# Fitting a nanobody to a bacterial Ryr domain protein

A surface that mixes charged and nonpolar side chains poses a chemical problem: a binder must cover the greasy patches without stranding polar groups away from water or a partner. The target here, a bacterial ryanodine receptor (Ryr) domain-containing protein, presented such a surface to a nanobody (VHH).

Target sequence: MGKSTGAGPSLAGIREKLAQAIHKKYRVNQAGKKSPDDPAMQSWEQLREDLQESNRQQAEQIPEKLQAVGYGIRPAAGGEPSKMGLTPEELELLARMEHDRWLAEKTRAGWRYGVPRDDAKKLHPCLVPWEQLPEEEKEKDRQAVRQIPGLLAAAHLKIYKLG

Starting nanobody: QVQLVESGGGSVQPGESLRLSCQASGRISSLGIMAWYRQAPGKQRELVARITRVGKAEYGDSAWGRFTISRDNTRNTVYLQMTSLNVEDTAVYYCNGLWAYGLESLEPKEYWGRGTQVTVSS

Modelled complex:
């Protein structure tokens, strides 16, 4: 039962590394803005299982986002984050893709629109179409997109132009 | 699994126009980059045009200024509008698509249509 050794790094391992990097970046971005006791501010090992899975699902869509604007991903030895020359329109498309992904995830998990946010009742005020999302919330999605090159570099991946 | 079907080819006279269409069908989770290639008899296949999901187009040398690629994401269709055709444009024109389906593979999957003949002759 020999297995080929010609395959690249484990895709499950890459997803996990990316999910953890996404979470680490979230904690950095929210430091000073959220209580240290916030469930989303916990270390990866102590993070609630549904929050870990949400980060994994965000990581899983990175290849599709990049392809939508003409980029692919390949292994790299490490080094500097790749450059991604996104126009404002391309950044907005990818940010919308992230909101739509999160919206679908929450909807499948039984969440509905509601004010104020109530985790016990699964109500969230951002469960609205992109067009109705407050600008502050849209900017969080744009920032998630801007972070992709750094996340990929941390996982020993680089971005290249398809074609 | 994914099929690309070209249409709109045919015979025309020099100076005339044609519009090619390529419709994608099958198990498509998203459309990435779509392109037109062509292969004249005895020549290598060459890029004519490609277009991203957001509509950013790039053109090969032979198409620049005369051909326009466009796409309709709601119909999963890409078009090639060809104007000022000449005999050197005679070729089989192929639709091409590149998709990614997640982290199962870092390389996008590539699909080709069967091609549609364009013939320009007096």
């Amino acid at each position: 039962m020999g297995k080929s050794t010609g395959a690249g790094p484990s895709l499950a391992g890459i997803r996990e590394k990316l999910a953890q990097a996404i979470h680490k970046k979230y904690r950095v971005n929210q430091a000073g803005k959220k209580s240290p006791d916030d469930p989303a501010m916990q270390s990866w090992e102590q993070l609630r299982e549904d929050l870990q899975e949400s980060n994994r699902q965000q990581a899983e869509q990175i290849p599709e986002k990049l392809q939508a604007v003409g980029y692919g991903i390949r292994p790299a030895a490490g080094g500097e984050p790749s450059k991604m020359g996104l126009t404002p329109e391309e950044l907005e498309l990818l940010a919308r893709m992230e909101h739509d992904r999160w919206l679908a995830e929450k909807t499948r998990a039984g969440w509905r629109y509601g004010v104020p946010r109530d985790d016990a009742k699964k109500l969230h005020p951002c469960l609205v179409p992109w067009e109705q999302l407050p600008e502050e919330e849209k900017e969080k999605d744009r920032q998630a997109v801007r972070q992709i090159p750094g996340l990929l570099a941390a996982a020993h991946l680089k971005i290249y132009k398809l074609g | 699994q994914v099929q690309l079907v070209e249409s709109g080819g045919g015979s025309v006279q020099p100076g005339e126009s044609l519009r090619l269409s390529c419709q994608a069908s099958g198990r498509i989770s998203s459309l990435g980059i779509m392109a037109w290639y062509r292969q004249a008899p005895g020549k290598q296949r060459e890029l004519v045009a490609r277009i991203t999901r957001v509509g950013k187009a790039e053109y090969g040398d032979s198409a620049w200024g005369r051909f326009t690629i466009s796409r309709d994401n709601t119909r999963n269709t890409v078009y090639l509008q060809m104007t000022s055709l000449n005999v050197e444009d005679t070729a089989v024109y192929y639709c091409n698509g590149l998709w990614a389906y997640g982290l199962e593979s870092l390389e996008p999957k590539e699909y080709w249509g069967r091609g549609t003949q364009v013939t320009v002759s007096s």

Residues are numbered sequentially along each chain, not by an antibody scheme. All structures and effects on binding were computed predictions, presumably sensible but never measured.

At the start, all three binding loops (CDR1, CDR2 and CDR3) met the target. Binder Arg53 and Glu58 formed salt bridges with target Glu64 and Lys161, respectively, while binder Ile33 and Pro108 rested on target Leu162.

## 1. Position 100

Valine in place of Ala100, in CDR3, was expected to help. Alanine had leaned on target Gln67 and made a backbone hydrogen bond to it. Valine kept both interactions and also reached target Pro63 and Glu64, probably covering this helix more fully. Binder Arg53 lost its salt bridge and its backbone hydrogen bond with target Ala68, yet the variant became the running best.

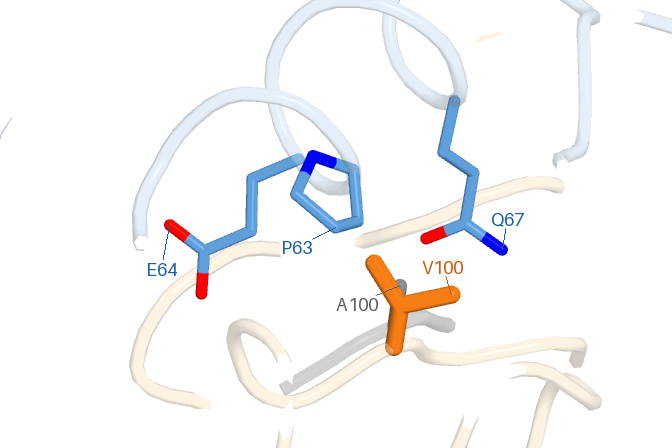
Valine (orange) in place of binder Ala100 (gray), with target Pro63, Glu64 and Gln67 (blue). The close-ups each come from a single predicted structure, whose polar contacts are dashed; the text goes by what most predictions agree on, which may be fewer bonds.

## 2. Positions 32 and 98

Leucine in place of Gly32 (CDR1), with tyrosine in place of Leu98 (CDR3), made predicted binding much weaker. Glycine had grazed target Gln67, to which binder Leu98 made a backbone hydrogen bond. The variant could not be placed reliably on the target. Added bulk may have crowded the helix, but neither replacement could be blamed alone.

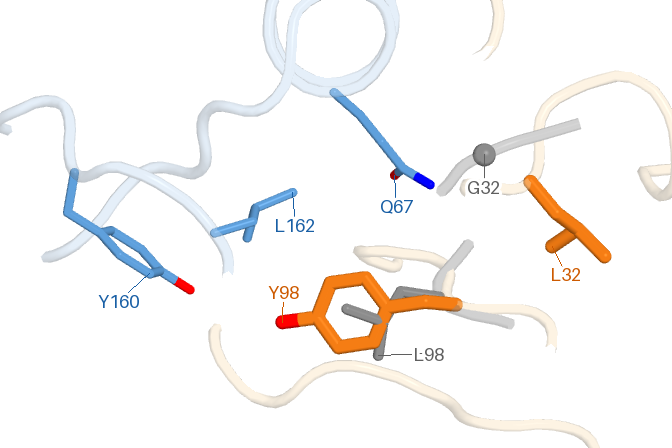
Leucine in place of Gly32 and tyrosine in place of Leu98, with target Gln67, Tyr160 and Leu162.

## 3. Position 50

The predicted effect of histidine in place of Arg50, in CDR2, was negative. Arginine had lain against Gly163, the target's last residue, whereas histidine only brushed target Leu162. The shorter, mostly neutral side chain probably lacked the reach or charge suited to the chain's end.

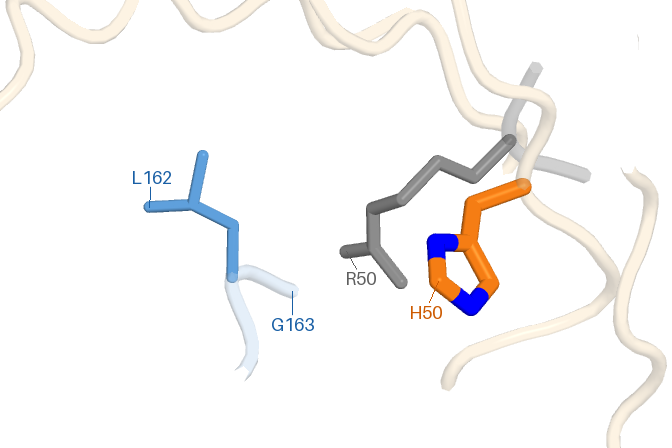
Histidine in place of Arg50, with target Leu162 and Gly163.

## 4. Positions 101 and 102

Phenylalanine in place of Tyr101 and aspartate in place of Gly102, both in CDR3, were expected to hurt greatly. The original residues had skimmed target Glu60 and Glu64, and no dependable complex emerged for the variant. Repulsion between aspartate and those glutamates was plausible, as was a need for glycine's flexibility, although the lost hydroxyl could also have mattered.

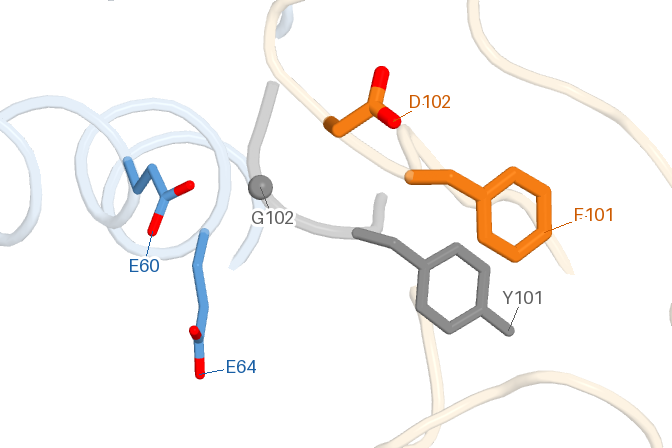
Phenylalanine in place of Tyr101 and aspartate in place of Gly102, with target Glu60 and Glu64.

## 5. Positions 103 and 104

With valine in place of Leu103 and isoleucine in place of Glu104, predicted binding was far weaker. In CDR3, leucine had nestled against target Arg15, Glu60 and Pro63, while glutamate had only fringe contacts. The variant's placement was too uncertain to interpret, though adjacent β-branched residues may have constrained the loop.

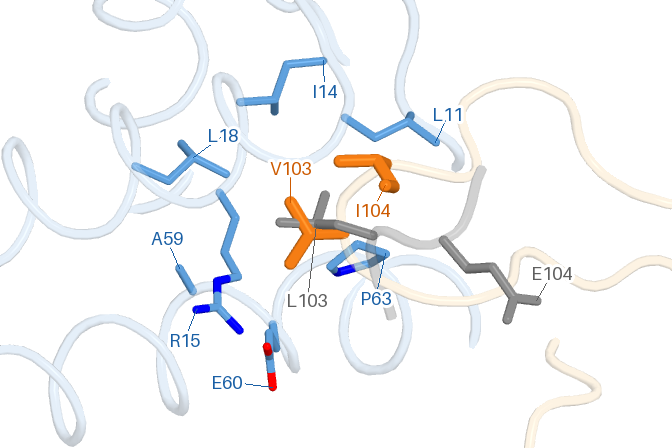
Valine in place of Leu103 and isoleucine in place of Glu104, with target Leu11, Arg15, Glu60 and Pro63.

## 6. Position 33

Valine in place of Ile33, in CDR1, left predicted binding about the same. Isoleucine had pressed against target Gln67, Gly70 and Leu162, which the smaller valine scarcely reached. Binder Leu98 gained contact with target Leu162, perhaps compensating. The running best kept isoleucine.

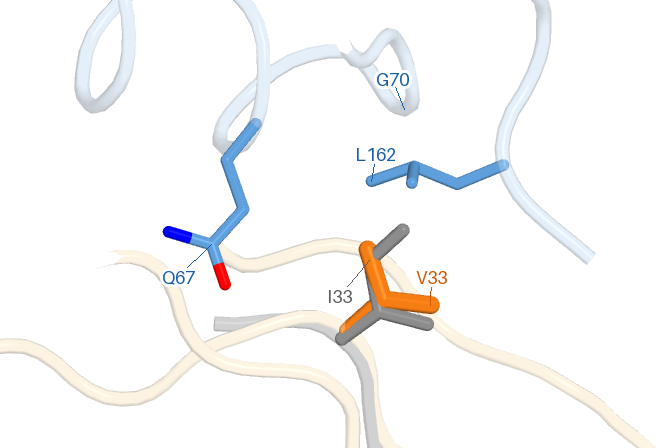
Valine in place of Ile33, with target Gln67, Gly70 and Leu162.

## 7. Positions 52 and 104

Lysine in place of Thr52 (CDR2), together with tyrosine in place of Glu104 (CDR3), had a negative predicted effect. Both positions met the target only lightly before and after, although lysine approached target Glu90. Elsewhere, binder Glu58 lost its salt bridge with target Lys161, and binder Val54 loosened from target Ala68 and Val69. These indirect losses may have outweighed new contacts made by binder Leu103 and Leu106.

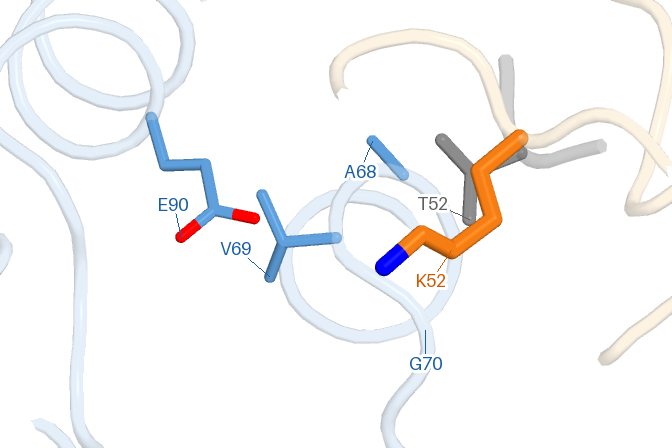
Lysine in place of Thr52, with target Ala68, Val69, Gly70 and Glu90.

## 8. Position 106

Phenylalanine in place of Leu106, in CDR3, was expected to hurt. The ring retained leucine's contacts with target Leu11 and Pro75 and added target Ile14 and Leu157. However, binder Ile33 and Val54 lost contacts along target Gln67 to Val69. Accommodating a larger group in one hydrophobic patch may have spoiled the fit elsewhere.

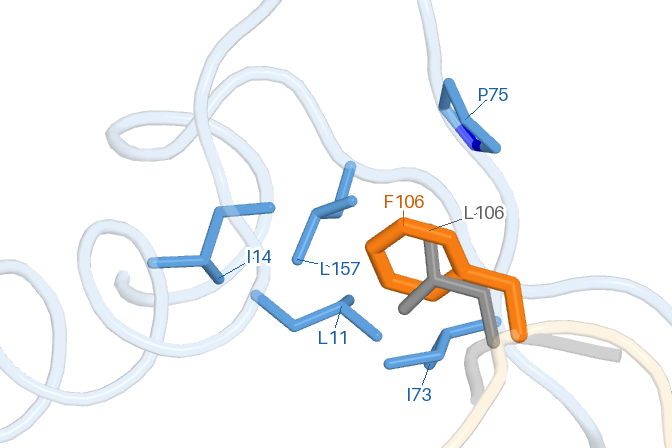
Phenylalanine in place of Leu106, with target Leu11, Ile14, Ile73, Pro75 and Leu157.

## 9. Position 53

Predicted binding was stronger with tyrosine in place of Arg53, in CDR2. Arginine, already without its salt bridge, had simply rested on target Ala68. Tyrosine covered both that residue and target Leu93, while binder Leu31 gained contacts with target Glu64 and Met97. An aromatic ring probably suited this nonpolar patch better than an unpaired charge. This variant became the running best.

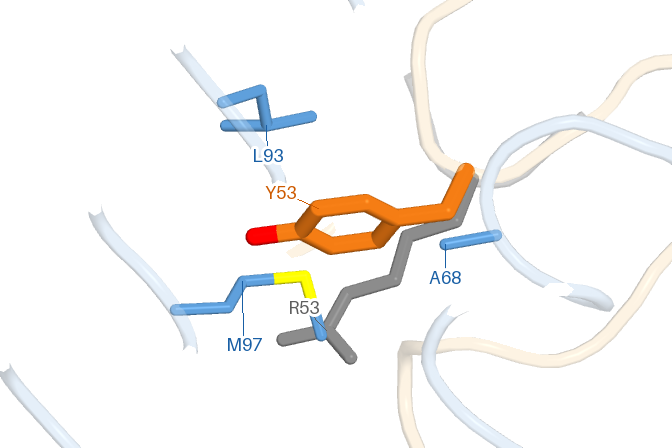
Tyrosine in place of Arg53, with target Ala68, Leu93 and Met97.

## 10. Position 33

Tryptophan in place of Ile33 had a negative predicted effect. It kept the contact with target Leu162 and traded target Gln67 for Gly70. That exchange did not clearly explain the result, though the tolerance of valine suggested a preference for compact side chains.

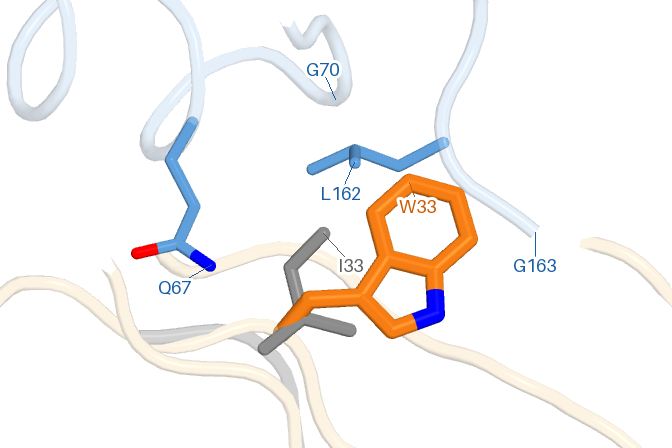
Tryptophan in place of Ile33, with target Gln67, Gly70, Leu162 and Gly163.

## 11. Position 103

On its own, valine in place of Leu103 weakened predicted binding. It still met target Arg15, Glu60 and Pro63, but the backbone hydrogen bond to Glu60 disappeared, as did that between binder Leu98 and target Gln67. The loop may have adjusted to bring a shorter side chain into contact. The penalty was milder than in variant 5, hinting that isoleucine had contributed there, although the running best had since changed.

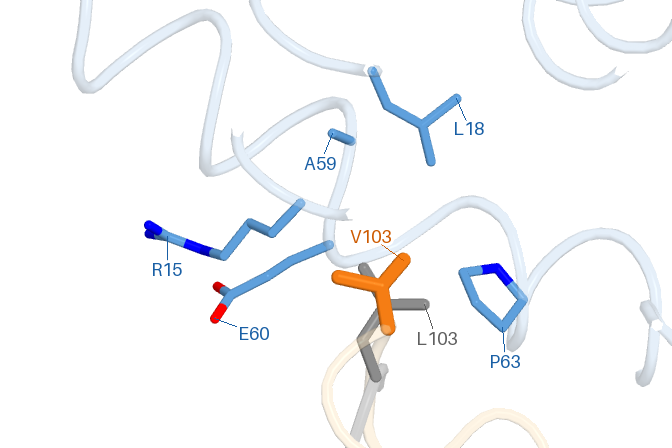
Valine in place of Leu103, with target Arg15, Leu18, Ala59, Glu60 and Pro63.

## 12. Positions 33, 98 and 102

Phenylalanine in place of Ile33, lysine in place of Leu98 and tyrosine in place of Gly102 were together expected to hurt. Phenylalanine lay against target Leu162 and Gly163, giving up Gln67, and tyrosine met target Pro63. Backbone hydrogen bonds from binder positions 98 and 102 to target Gln67 and Glu64 vanished, and the nanobody shifted, drawing its Val100 off target Pro63 and Glu64. The combined bulk probably disturbed its seating on the helix.

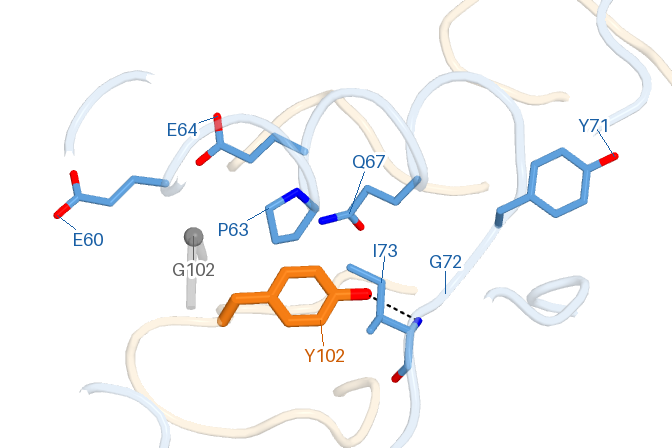
Tyrosine in place of Gly102, with target Glu60, Pro63, Glu64 and Gln67.

## 13. Positions 30 and 105

The predicted effect of phenylalanine in place of Ser30 (CDR1) and aspartate in place of Ser105 (CDR3) was positive. Before and after, position 30 had no consistent partner and position 105 merely grazed target Leu11. Other contacts were reshuffled: binder Thr52 gained target Val69, for example, while binder Tyr53 lost target Leu93. The contacts offered no clear explanation, but both replacements entered the running best.

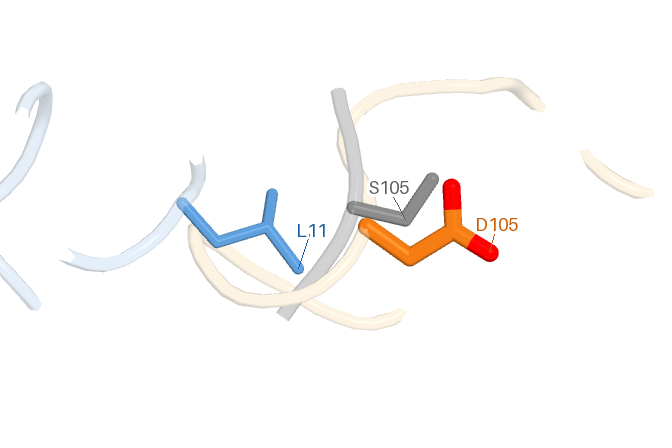
Aspartate in place of Ser105, with target Leu11.

## 14. Position 98

Isoleucine in place of Leu98 was expected to make little difference. Leucine by now rested on target Leu162, whereas its isomer made only glancing contact there. Close packing at this spot therefore seemed dispensable, though leucine was retained.

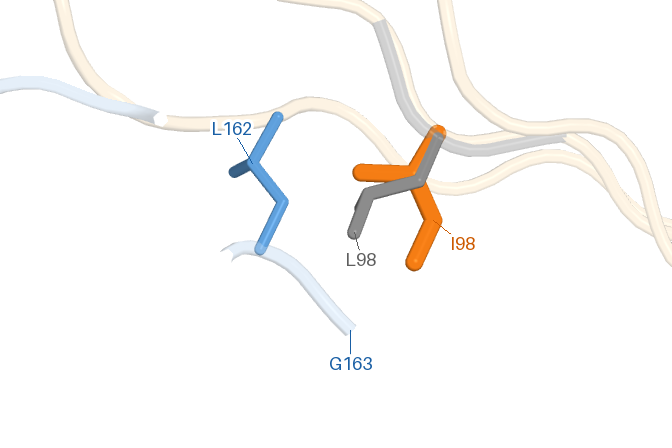
Isoleucine in place of Leu98, with target Leu162 and Gly163.

## 15. Position 104

With serine in place of Glu104, the predicted effect was roughly neutral. Glutamate had held a negative charge near target Glu60, and serine removed it while remaining in light contact. The repulsion was presumably mild, perhaps screened by water. Glutamate stayed in the running best.

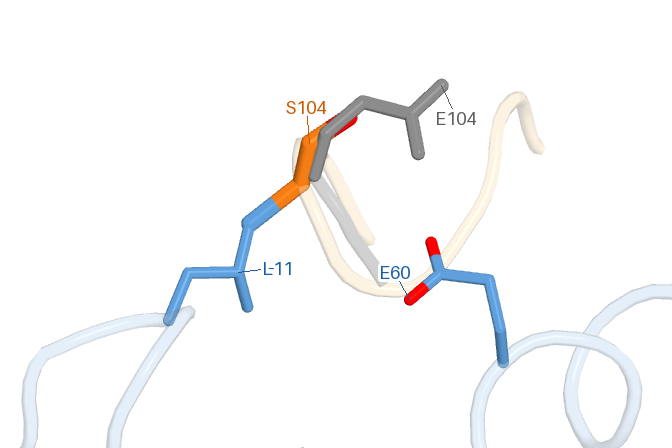
Serine in place of Glu104, with target Leu11 and Glu60.

## 16. Position 56

Glutamate in place of Lys56, in CDR2, made predicted binding much weaker. Lysine had only just reached target Glu90, yet the variant yielded no trustworthy binding arrangement. Charges act beyond direct contact, so the reversal may have turned attraction into repulsion.

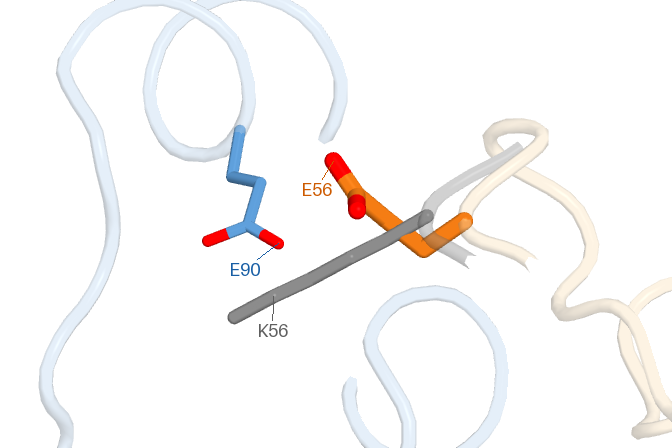
Glutamate in place of Lys56, with target Glu90.

## 17. Positions 54, 99 and 104

Alanine in place of Val54 (CDR2), with threonine in place of Trp99 and aspartate in place of Glu104 (both CDR3), was expected to help. Alanine surrendered valine's packing against target Ala68, Val69 and Leu93 but kept the backbone hydrogen bond with Ala68. Threonine hydrogen-bonded to target Gln67, which tryptophan had only brushed. Aspartate remained near target Glu60 but gained a salt bridge with target Arg15.

Binder Phe30 also settled onto target Glu64, Gln67 and Ala68 as binder Leu31 withdrew. The new interactions plausibly outweighed the lost packing, though no replacement could be credited alone. All three were kept.

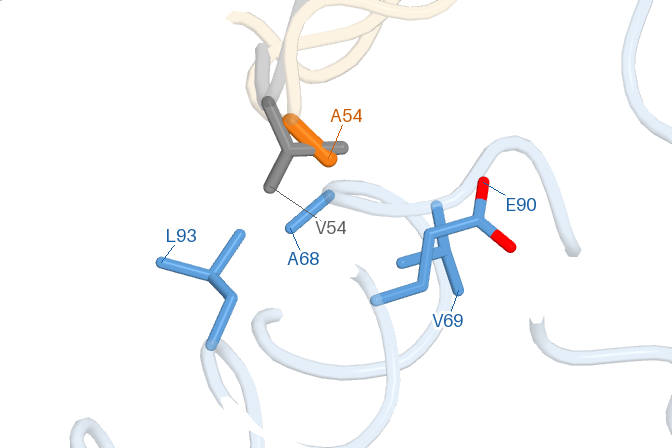
Alanine in place of Val54, with target Ala68, Val69, Glu90 and Leu93.

## The final design and the target's preferences

Variant 17 was the best overall, with a confidently modelled interface and far stronger predicted binding than the start. It carried the new residues Phe30, Tyr53, Ala54, Thr99, Val100, Asp104 and Asp105.

Final nanobody: QVQLVESGGGSVQPGESLRLSCQASGRISFLGIMAWYRQAPGKQRELVARITYAGKAEYGDSAWGRFTISRDNTRNTVYLQMTSLNVEDTAVYYCNGLTVYGLDDLEPKEYWGRGTQVTVSS

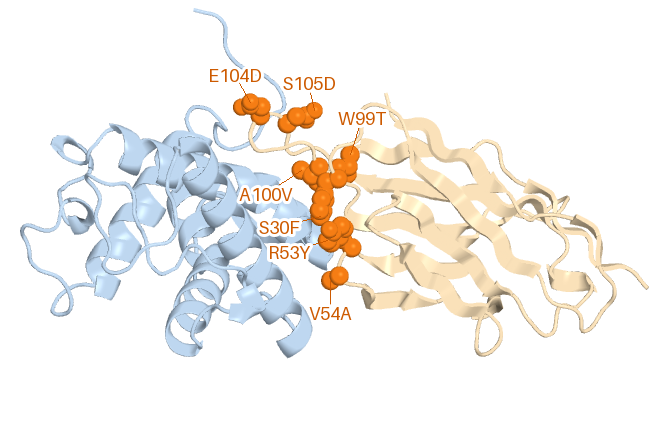
The final complex, with the target pale blue, the binder pale orange and side chains that differ from the start as orange spheres.

The predictions favored close coverage of the target helix from Glu60 to Val69. Valine at binder position 100, tyrosine at 53 and leucine at 103 each had support from a single replacement. In the final model, binder Gly32, Thr99 and Val100 hydrogen-bonded to target Gln67, and the CDR2 backbone to target Ala68. Around this core, the predictions favored moderate aliphatic side chains at binder positions 33 and 106, facing target Leu162 and Leu11. They also favored keeping binder Arg50 and Lys56, while the acidic Glu58 and Asp104 paired with target Lys161 and Arg15.

The predictions disfavored large rings at binder positions 33 and 106, a shorter side chain at 103 and a negative charge at 56. Replacing Gly32 or Gly102, or putting tyrosine or lysine at 98, also looked risky, although that evidence came only from combined replacements.